Designing an antibody against a ferredoxin

An arginine on a surface loop is the landmark of this site on a ferredoxin from Actinomycetota. The starting antibody Fv gathers its light chain around it, while the heavy chain lies across neighbouring hydrophobic and acidic residues. Every structure and binding verdict here comes from computation, not from experiment.

Target: MMQIRTEGEDWVSLIVDEDRCIGIGQCELLEPEVFQLGDEDAISRVVDGAGLPRARALEVADRCPSSAISVAE

Starting design: VH: EVQLVQSGAEVKKPGESLKISCKGSGYTFTDSYIGWVRQMPGKGLEWMGIINPSSSGTRYSPSFQGQVTISADKSISTAYLQWSSLKASDTAMYYCARGIPGEGGLKFWGQGTLVTVSS VL: DIQMTQSPSSLSASVGDRVTITCRASQSIDNNLNWYQQKPGKAPKLLIYAASSLESGVPSRFSGSGSGTDFTLTISSLQPEDFATYYCQQLGYSPPTFGQGTKVEVK

The two are predicted to dock like this:
């Protein structure tokens, strides 16, 4: 069962590896409030203070076709 | 039906500028990235760069950074590749291609634009 | 940049043969690898993404395997329309890079 977006302890931060990001935008498409592509370089970046429930974060990371996203512990 | 239609073949001289186009139809242009791929005569495929039309963000292979400009005009669903000063070594087939974000590859391809630059 | 080395550079095969093409990455790219087919005068066609996932509309005789640095494209029973050049492409690191290609020719 997916966790809902109301619990701070269940929330995790995300890391984008800029060496792996190729500018596809899958993460922004999946979670536009958390990830934004740079308007110059197309690198996905996490919005300050944003996070996701752990289960969703792992799903977003798994769906990245270049494996650029990981969960920050 | 998703289609990418590229502008026609070009014959140019070294030092001339050029802007070639790739018009998308059959999908929402801003939902997906467009990549550009070079294929020199008799050679393999080279990834040049990508544009995400929603943000206008671009990312280039280091081999092409500063050598070409990738851009898009959302209002006419068109991506562009342009040179400010062509070289004979720019002679190649140039493809635009659209991917499916979850797959990361290039699924829908234009027919290619042959650019010939001769001294 | 990540270098992608394909083996063999070319091969000759007959209809019905099992064809195996390999691709080696210069460092681990997890499963971030795609395979393309290209026929003369045509744009490439995406066959496999994420190392082993078959693209929609691609015949099931095509399969991909591998992770890390070593990857394989297999055609279980070669058909006449499969004579073409095949490219791998890594997507695990910017910039994405293609292998040099493997030409599959009529024996």
């Amino acid at each position: 069962m997916m966790q809902i977006r109301t619990e701070g302890e269940d929330w995790v931060s995300l890391i984008v590896d800029e060496d792996r990001c190729i500018g596809i935008g899958q993460c922004e498409l999946l979670e536009p409030e958390v990830f934004q592509l740079g308007d110059e370089d197309a690198i996905s970046r996490v919005v300050d203070g944003a996070g996701l429930p752990r289960a969703r974060a792992l799903e977003v990371a798994d769906r990245c076709p270049s494996s650029a996203i990981s969960v920050a512990e | 039906e998703v289609q990418l239609v590229q502008s026609g073949a070009e014959v140019k001289k070294p030092g001339e500028s050029l802007k070639i186009s790739c018009k998308g139809s059959g999908y929402t242009f801003t939902d997906s990235y467009i990549g550009w791929v070079r294929q020199m005569p008799g050679k393999g495929l080279e990834w040049m760069g990508i544009i995400n039309p929603s943000s206008s963000g671009t990312r280039y292979s280091p081999s092409f950074q500063g050598q070409v400009t990738i851009s898009a005009d959302k209002s006419i669903s068109t991506a562009y590749l342009q040179w400010s000063s062509l070289k004979a070594s720019d002679t190649a087939m140039y493809y635009c291609a659209r991917g499916i974000p979850g797959e990361g590859g290039l699924k829908f391809w234009g027919q290619g634009t042959l650019v010939t630059v001769s001294s | 940049d990540i270098q992608m080395t394909q083996s063999p550079s070319s091969l000759s095969a007959s209809v019905g043969d099992r064809v195996t093409i390999t691709c080696r990455a210069s460092q681990s790219i997890d499963n971030n690898l795609n395979w393309y087919q290209q026929k003369p005068g045509k744009a490439p066609k995406l066959l496999i993404y994420a190392a082993s996932s078959l693209e929609s509309g691609v015949p099931s005789r095509f399969s991909g395997s591998g992770s890390g640095t070593d990857f394989t494209l297999t055609i279980s029973s070669l058909q006449p329309e499969d004579f073409a050049t095949y490219y791998c492409q890594q997507l695990g690191y910017s910039p994405p890079t293609f292998g040099q290609g493997t030409k599959v020719e009529v024996k």

H: and L: mark the antibody's heavy and light chains, each numbered sequentially; unprefixed residues belong to the target. Each round alters the template, the best design up to that point.

Round 1. Q: L:S94, in CDR-L3, forms a backbone-to-backbone hydrogen bond with D19. Say we engineer L:S94→I. Is the prediction a gain, a loss, or no real change in binding? A: A predicted gain, and the substitution enters the template. Isoleucine keeps the bond and rests against D19 and I22, while L:Y93 also reaches D19. The branched side chain probably buries surface that serine leaves open.

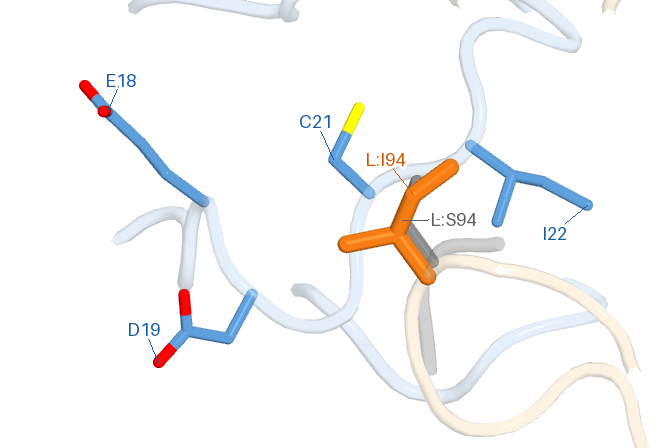
L:S94→I near D19 and I22, with the old side chain gray, the new one orange and target residues blue. These views use one predicted model apiece and draw its polar contacts as dashes; the text goes by what most predictions agree on, which may be fewer bonds.

Round 2. Q: H:N52, in CDR-H2, hydrogen-bonds to the I24 backbone and touches L37. Is H:N52→W predicted to be favourable or unfavourable for binding? A: Unfavourable in the model, so asparagine stays. Tryptophan contacts I24, G25, L29 and L37, and H:S55 meets D39, but the hydrogen bond disappears. A small polar group seems to suit this stretch of backbone better than a broad ring.

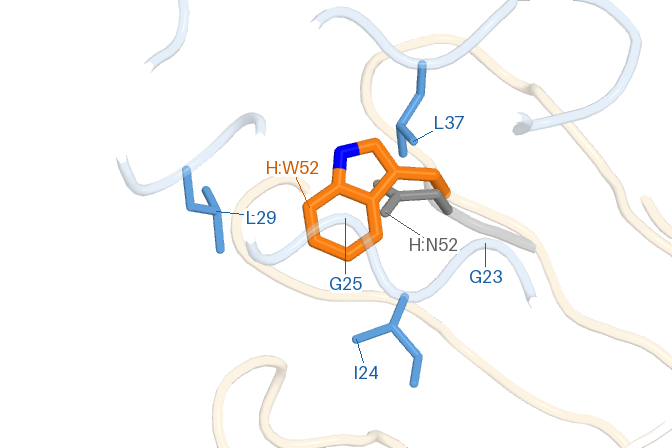
H:N52→W near I24, G25, L29 and L37.

Round 3. Q: H:Y33, in CDR-H1, leans on I24. How does H:Y33→W alter predicted recognition of the target? A: Predicted recognition worsens, and the template stands. Tryptophan still touches only I24, so the contacts do not explain the decline. Its larger ring may simply fit less comfortably.

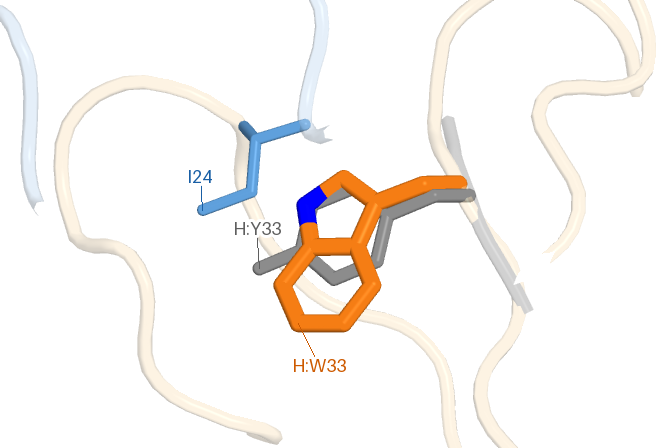
H:Y33→W beside I24.

Round 4. Q: The backbone of L:G92, in CDR-L3, hydrogen-bonds to R20. Suppose we introduce L:G92→E. Should we expect a gain, a loss, or little change? A: A large predicted loss, so glycine remains. The complex can no longer be modelled reliably. Although an acid near arginine sounds attractive, the loop may need glycine's small size or flexibility to present its backbone.

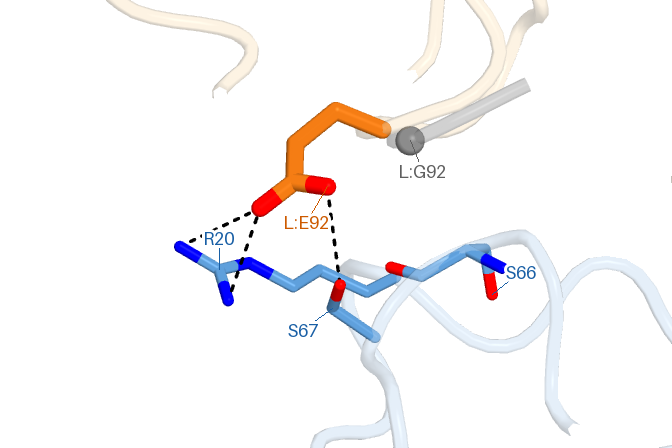
L:G92→E near R20, S66 and S67.

Round 5. Q: Next door, L:L91 sits against I22. Is L:L91→E favourable or unfavourable for modelled binding? A: Strongly unfavourable in the model, and it is discarded. No dependable bound arrangement emerges. Burying a carboxylate against isoleucine would probably strip away its water without supplying a polar partner.

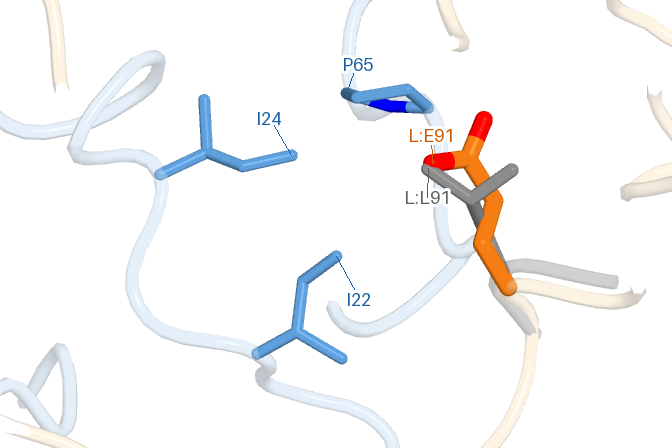
L:L91→E near I22, I24 and P65.

Round 6. Q: H:S55, in CDR-H2, only grazes L37, G38 and D39. What does H:S55→R do to computed recognition? A: Computed recognition improves, and arginine joins the template. It lies along E28, L37 and D39 and forms a salt bridge with E28, on a target helix. Length and positive charge plausibly let it use an acidic patch largely beyond serine's reach.

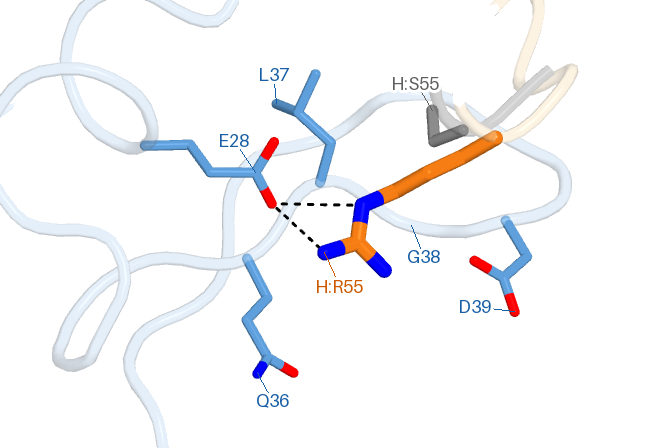
H:S55→R near E28, L37 and D39.

Round 7. Q: In this template, H:N52 hydrogen-bonds to the backbone of both G23 and I24 and touches L37. Say we engineer H:N52→W here. Gain, loss, or no real change in predicted binding? A: A predicted loss, so asparagine is retained. Tryptophan bonds to the I24 backbone and contacts I24, L29 and L37, and H:I50 reaches G23, but the bond to G23 is gone. Taken with round 2, this suggests that the ring's bulk fits poorly even when it supplies a hydrogen bond.

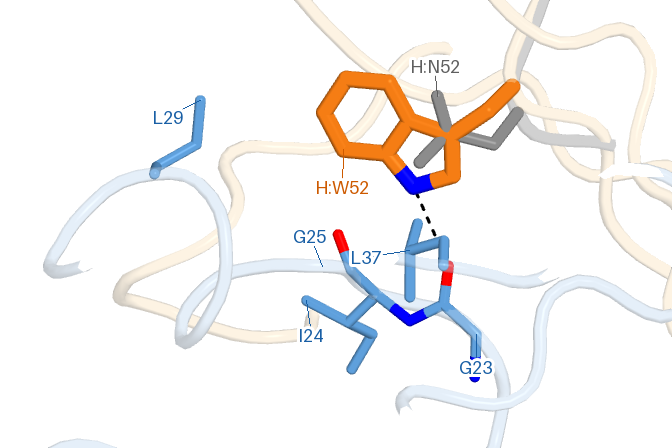
H:N52→W near G23, I24, L29 and L37.

Round 8. Q: H:Y33 still rests on I24. Would you call H:Y33→R favourable or unfavourable for predicted binding? A: Predicted to be very unfavourable; tyrosine stays. The model finds no convincing placement for the antibody. A flexible, charged chain is probably a poor cover for I24, and round 3 suggests that ring size matters too.

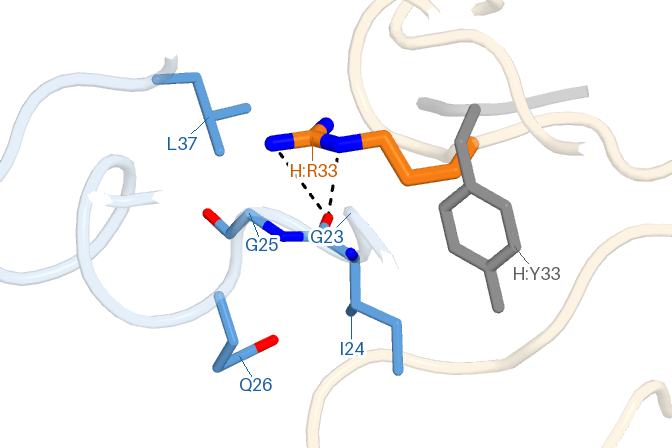
H:Y33→R near G23, I24 and L37.

Round 9. Q: In CDR-H2, H:G57 skims the stretch from G38 to A42, and H:T58 shares a backbone hydrogen bond with E40. How do H:G57→Q and H:T58→V together alter predicted recognition? A: Predicted recognition improves, and both carry forward. Glutamine lies against L37, D39 and A42, while valine merely brushes E40, D41 and A42. H:I50 and H:R59 gain contact with G23, H:R55 trades its packing against L37 for a backbone hydrogen bond, and H:N52 loses its bond to I24. The loop may seat better overall, but neither substitution can be credited alone.

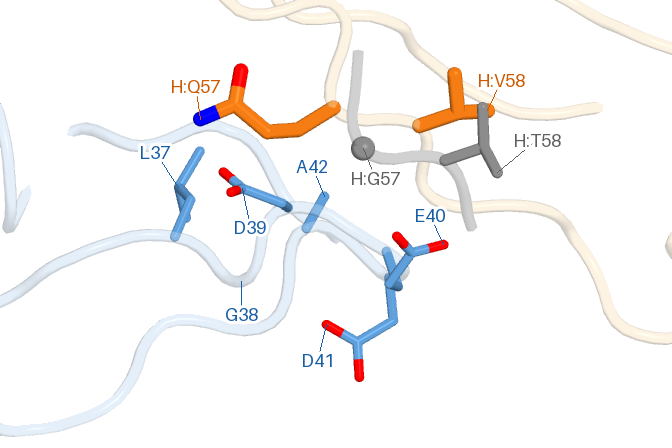
H:G57→Q and H:T58→V beside the target stretch from L37 to A42.

Round 10. Q: H:S54, also in CDR-H2, has no lasting contact with the target. If we make H:S54→D, is a gain, a loss, or no real change expected? A: No real change is predicted, so the template keeps serine. Aspartate finds no steady partner either, and its charge probably stays in solvent.

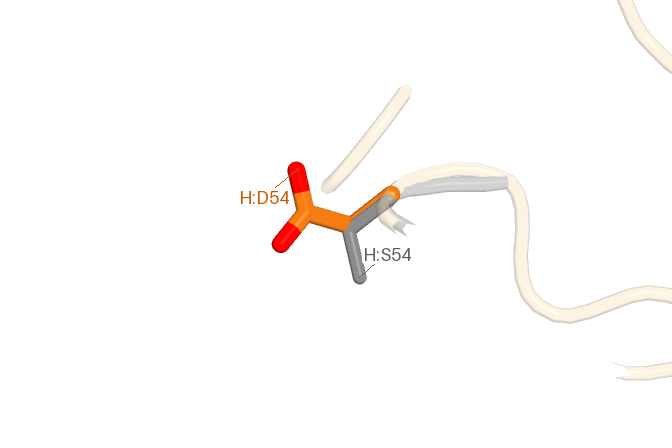
H:S54→D, with no target residue close enough to be drawn.

Round 11. Q: H:G104, in CDR-H3, lightly touches I24 and P65. Is H:G104→V predicted to help or hinder binding? A: It is predicted to hinder it greatly, and glycine is kept. Valine presses on P65, while L:N32 loses its hydrogen bonds to R20 and the P65 backbone. The added bulk may nudge the target away from the light chain.

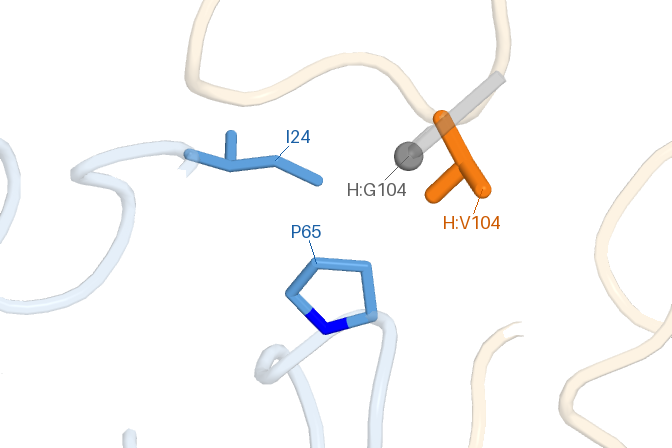
H:G104→V near I24 and P65.

Round 12. Q: H:V58 makes only glancing contact with E40, D41 and A42. How does H:V58→Y change modelled recognition? A: Modelled recognition worsens, so valine remains. Tyrosine settles against E40 and H:R59 picks up D41, but H:R59 loses G23 and A42, and H:N52 loses L37. The ring seems to win its contact by shifting its neighbours.

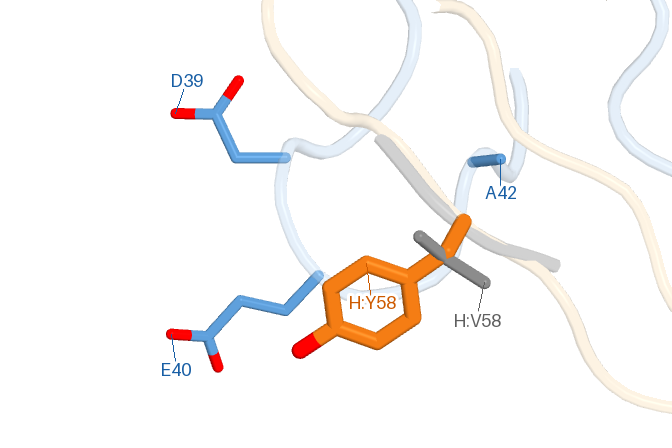
H:V58→Y near D39, E40 and A42.

Round 13. Q: L:I94 touches D19 and I22 and holds the backbone bond to D19. Say we engineer L:I94→W. Predicted gain, loss, or no real change? A: A large predicted loss; isoleucine stays. Tryptophan keeps the bond and the I22 contact but stops packing against D19, and H:R59 loses I22, G23 and A42. This space apparently rewards a medium hydrophobic side chain, whereas a large one crowds the heavy chain.

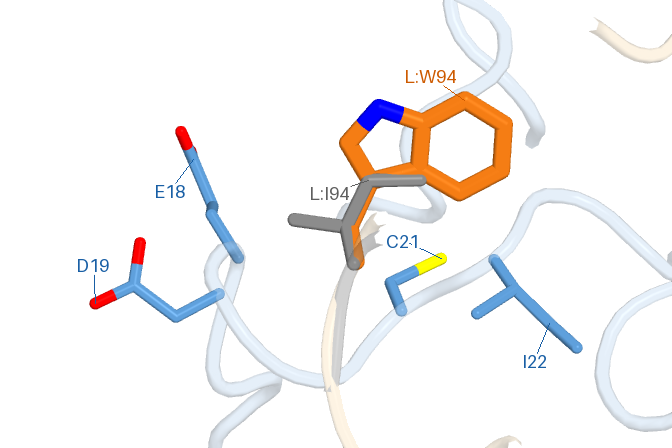
L:I94→W near D19, C21 and I22.

Round 14. Q: H:I50, in CDR-H2, covers G23 and I24. Is H:I50→W favourable or unfavourable for computed binding? A: Strongly unfavourable by computation, so it is dropped. Tryptophan touches I22 and I24 and bonds to the I22 backbone. However, H:R59 loses its bond to the E18 backbone, and L:I94 loses both its bond and its packing with D19. The ring probably wedges the loop away from these anchors.

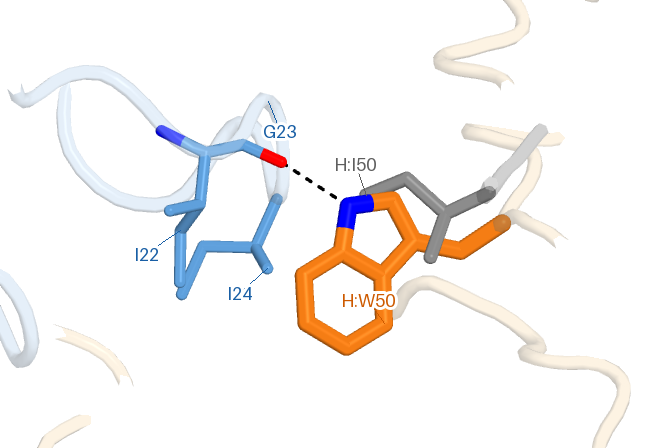
H:I50→W near I22, G23 and I24.

Round 15. Q: H:R55 now forms salt bridges with E28 and D39 and bonds to the L37 backbone, while L:Y93 lies against R20. How do H:R55→Q and L:Y93→F together alter predicted recognition? A: Predicted recognition worsens, and neither is adopted. Phenylalanine still meets R20, but glutamine only brushes D39. The lost salt bridges are the likelier cause, consistent with round 6, though this pair cannot rule out a role for the tyrosine hydroxyl.

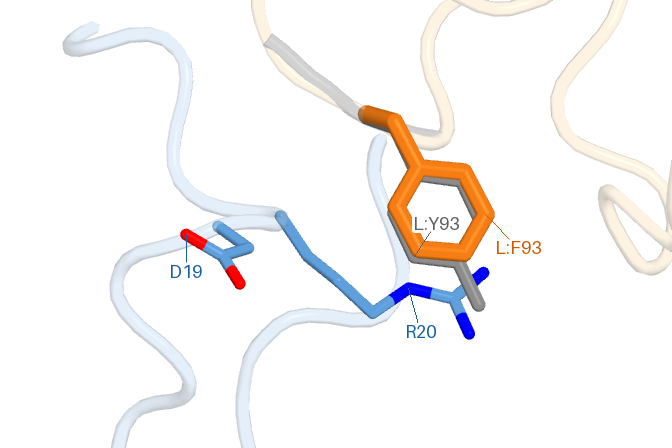
L:Y93→F near D19 and R20.

The best design overall is the template from round 9, carrying L:S94→I, H:S55→R, H:G57→Q and H:T58→V. It is predicted to bind far better than the start, and its interface is modelled with confidence.

Final design: VH: EVQLVQSGAEVKKPGESLKISCKGSGYTFTDSYIGWVRQMPGKGLEWMGIINPSRSQVRYSPSFQGQVTISADKSISTAYLQWSSLKASDTAMYYCARGIPGEGGLKFWGQGTLVTVSS VL: DIQMTQSPSSLSASVGDRVTITCRASQSIDNNLNWYQQKPGKAPKLLIYAASSLESGVPSRFSGSGSGTDFTLTISSLQPEDFATYYCQQLGYIPPTFGQGTKVEVK

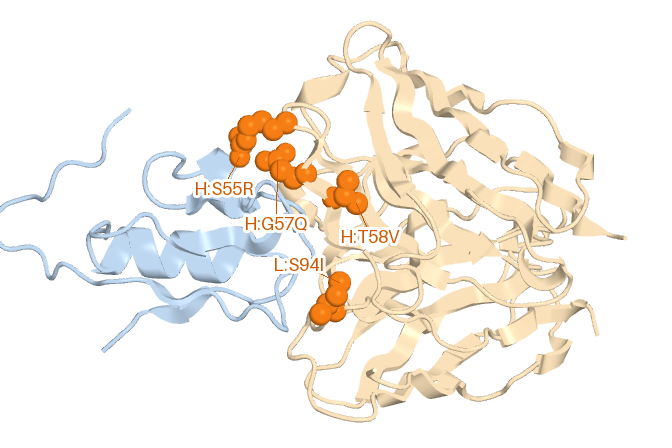
The whole final complex, with the target pale blue, the binder pale orange and side chains that differ from the start as orange spheres.

What does this target want? Around R20, the predictions favor a salt bridge from L:D30, hydrogen bonds from L:N32 and the L:G92 backbone, and a ring at L:Y93. Over I22 and I24, they favor medium hydrophobic side chains at L:L91, L:I94 and H:I50, with tyrosine at H:Y33. The loop backbone is held by the small amide of H:N52, the long reach of H:R59 and the backbone of L:I94. The acids E28 and D39 suit a long positive side chain at H:R55, and H:Q57 and H:V58 are favored as a pair.

The predictions argue against charge at H:Y33 or L:L91, against filling the space at L:G92 or H:G104, and against larger rings at H:Y33, H:I50, H:N52, H:V58 or L:I94. Here an added contact seems worthwhile when the side chain suits the available room and its neighbours keep their hold.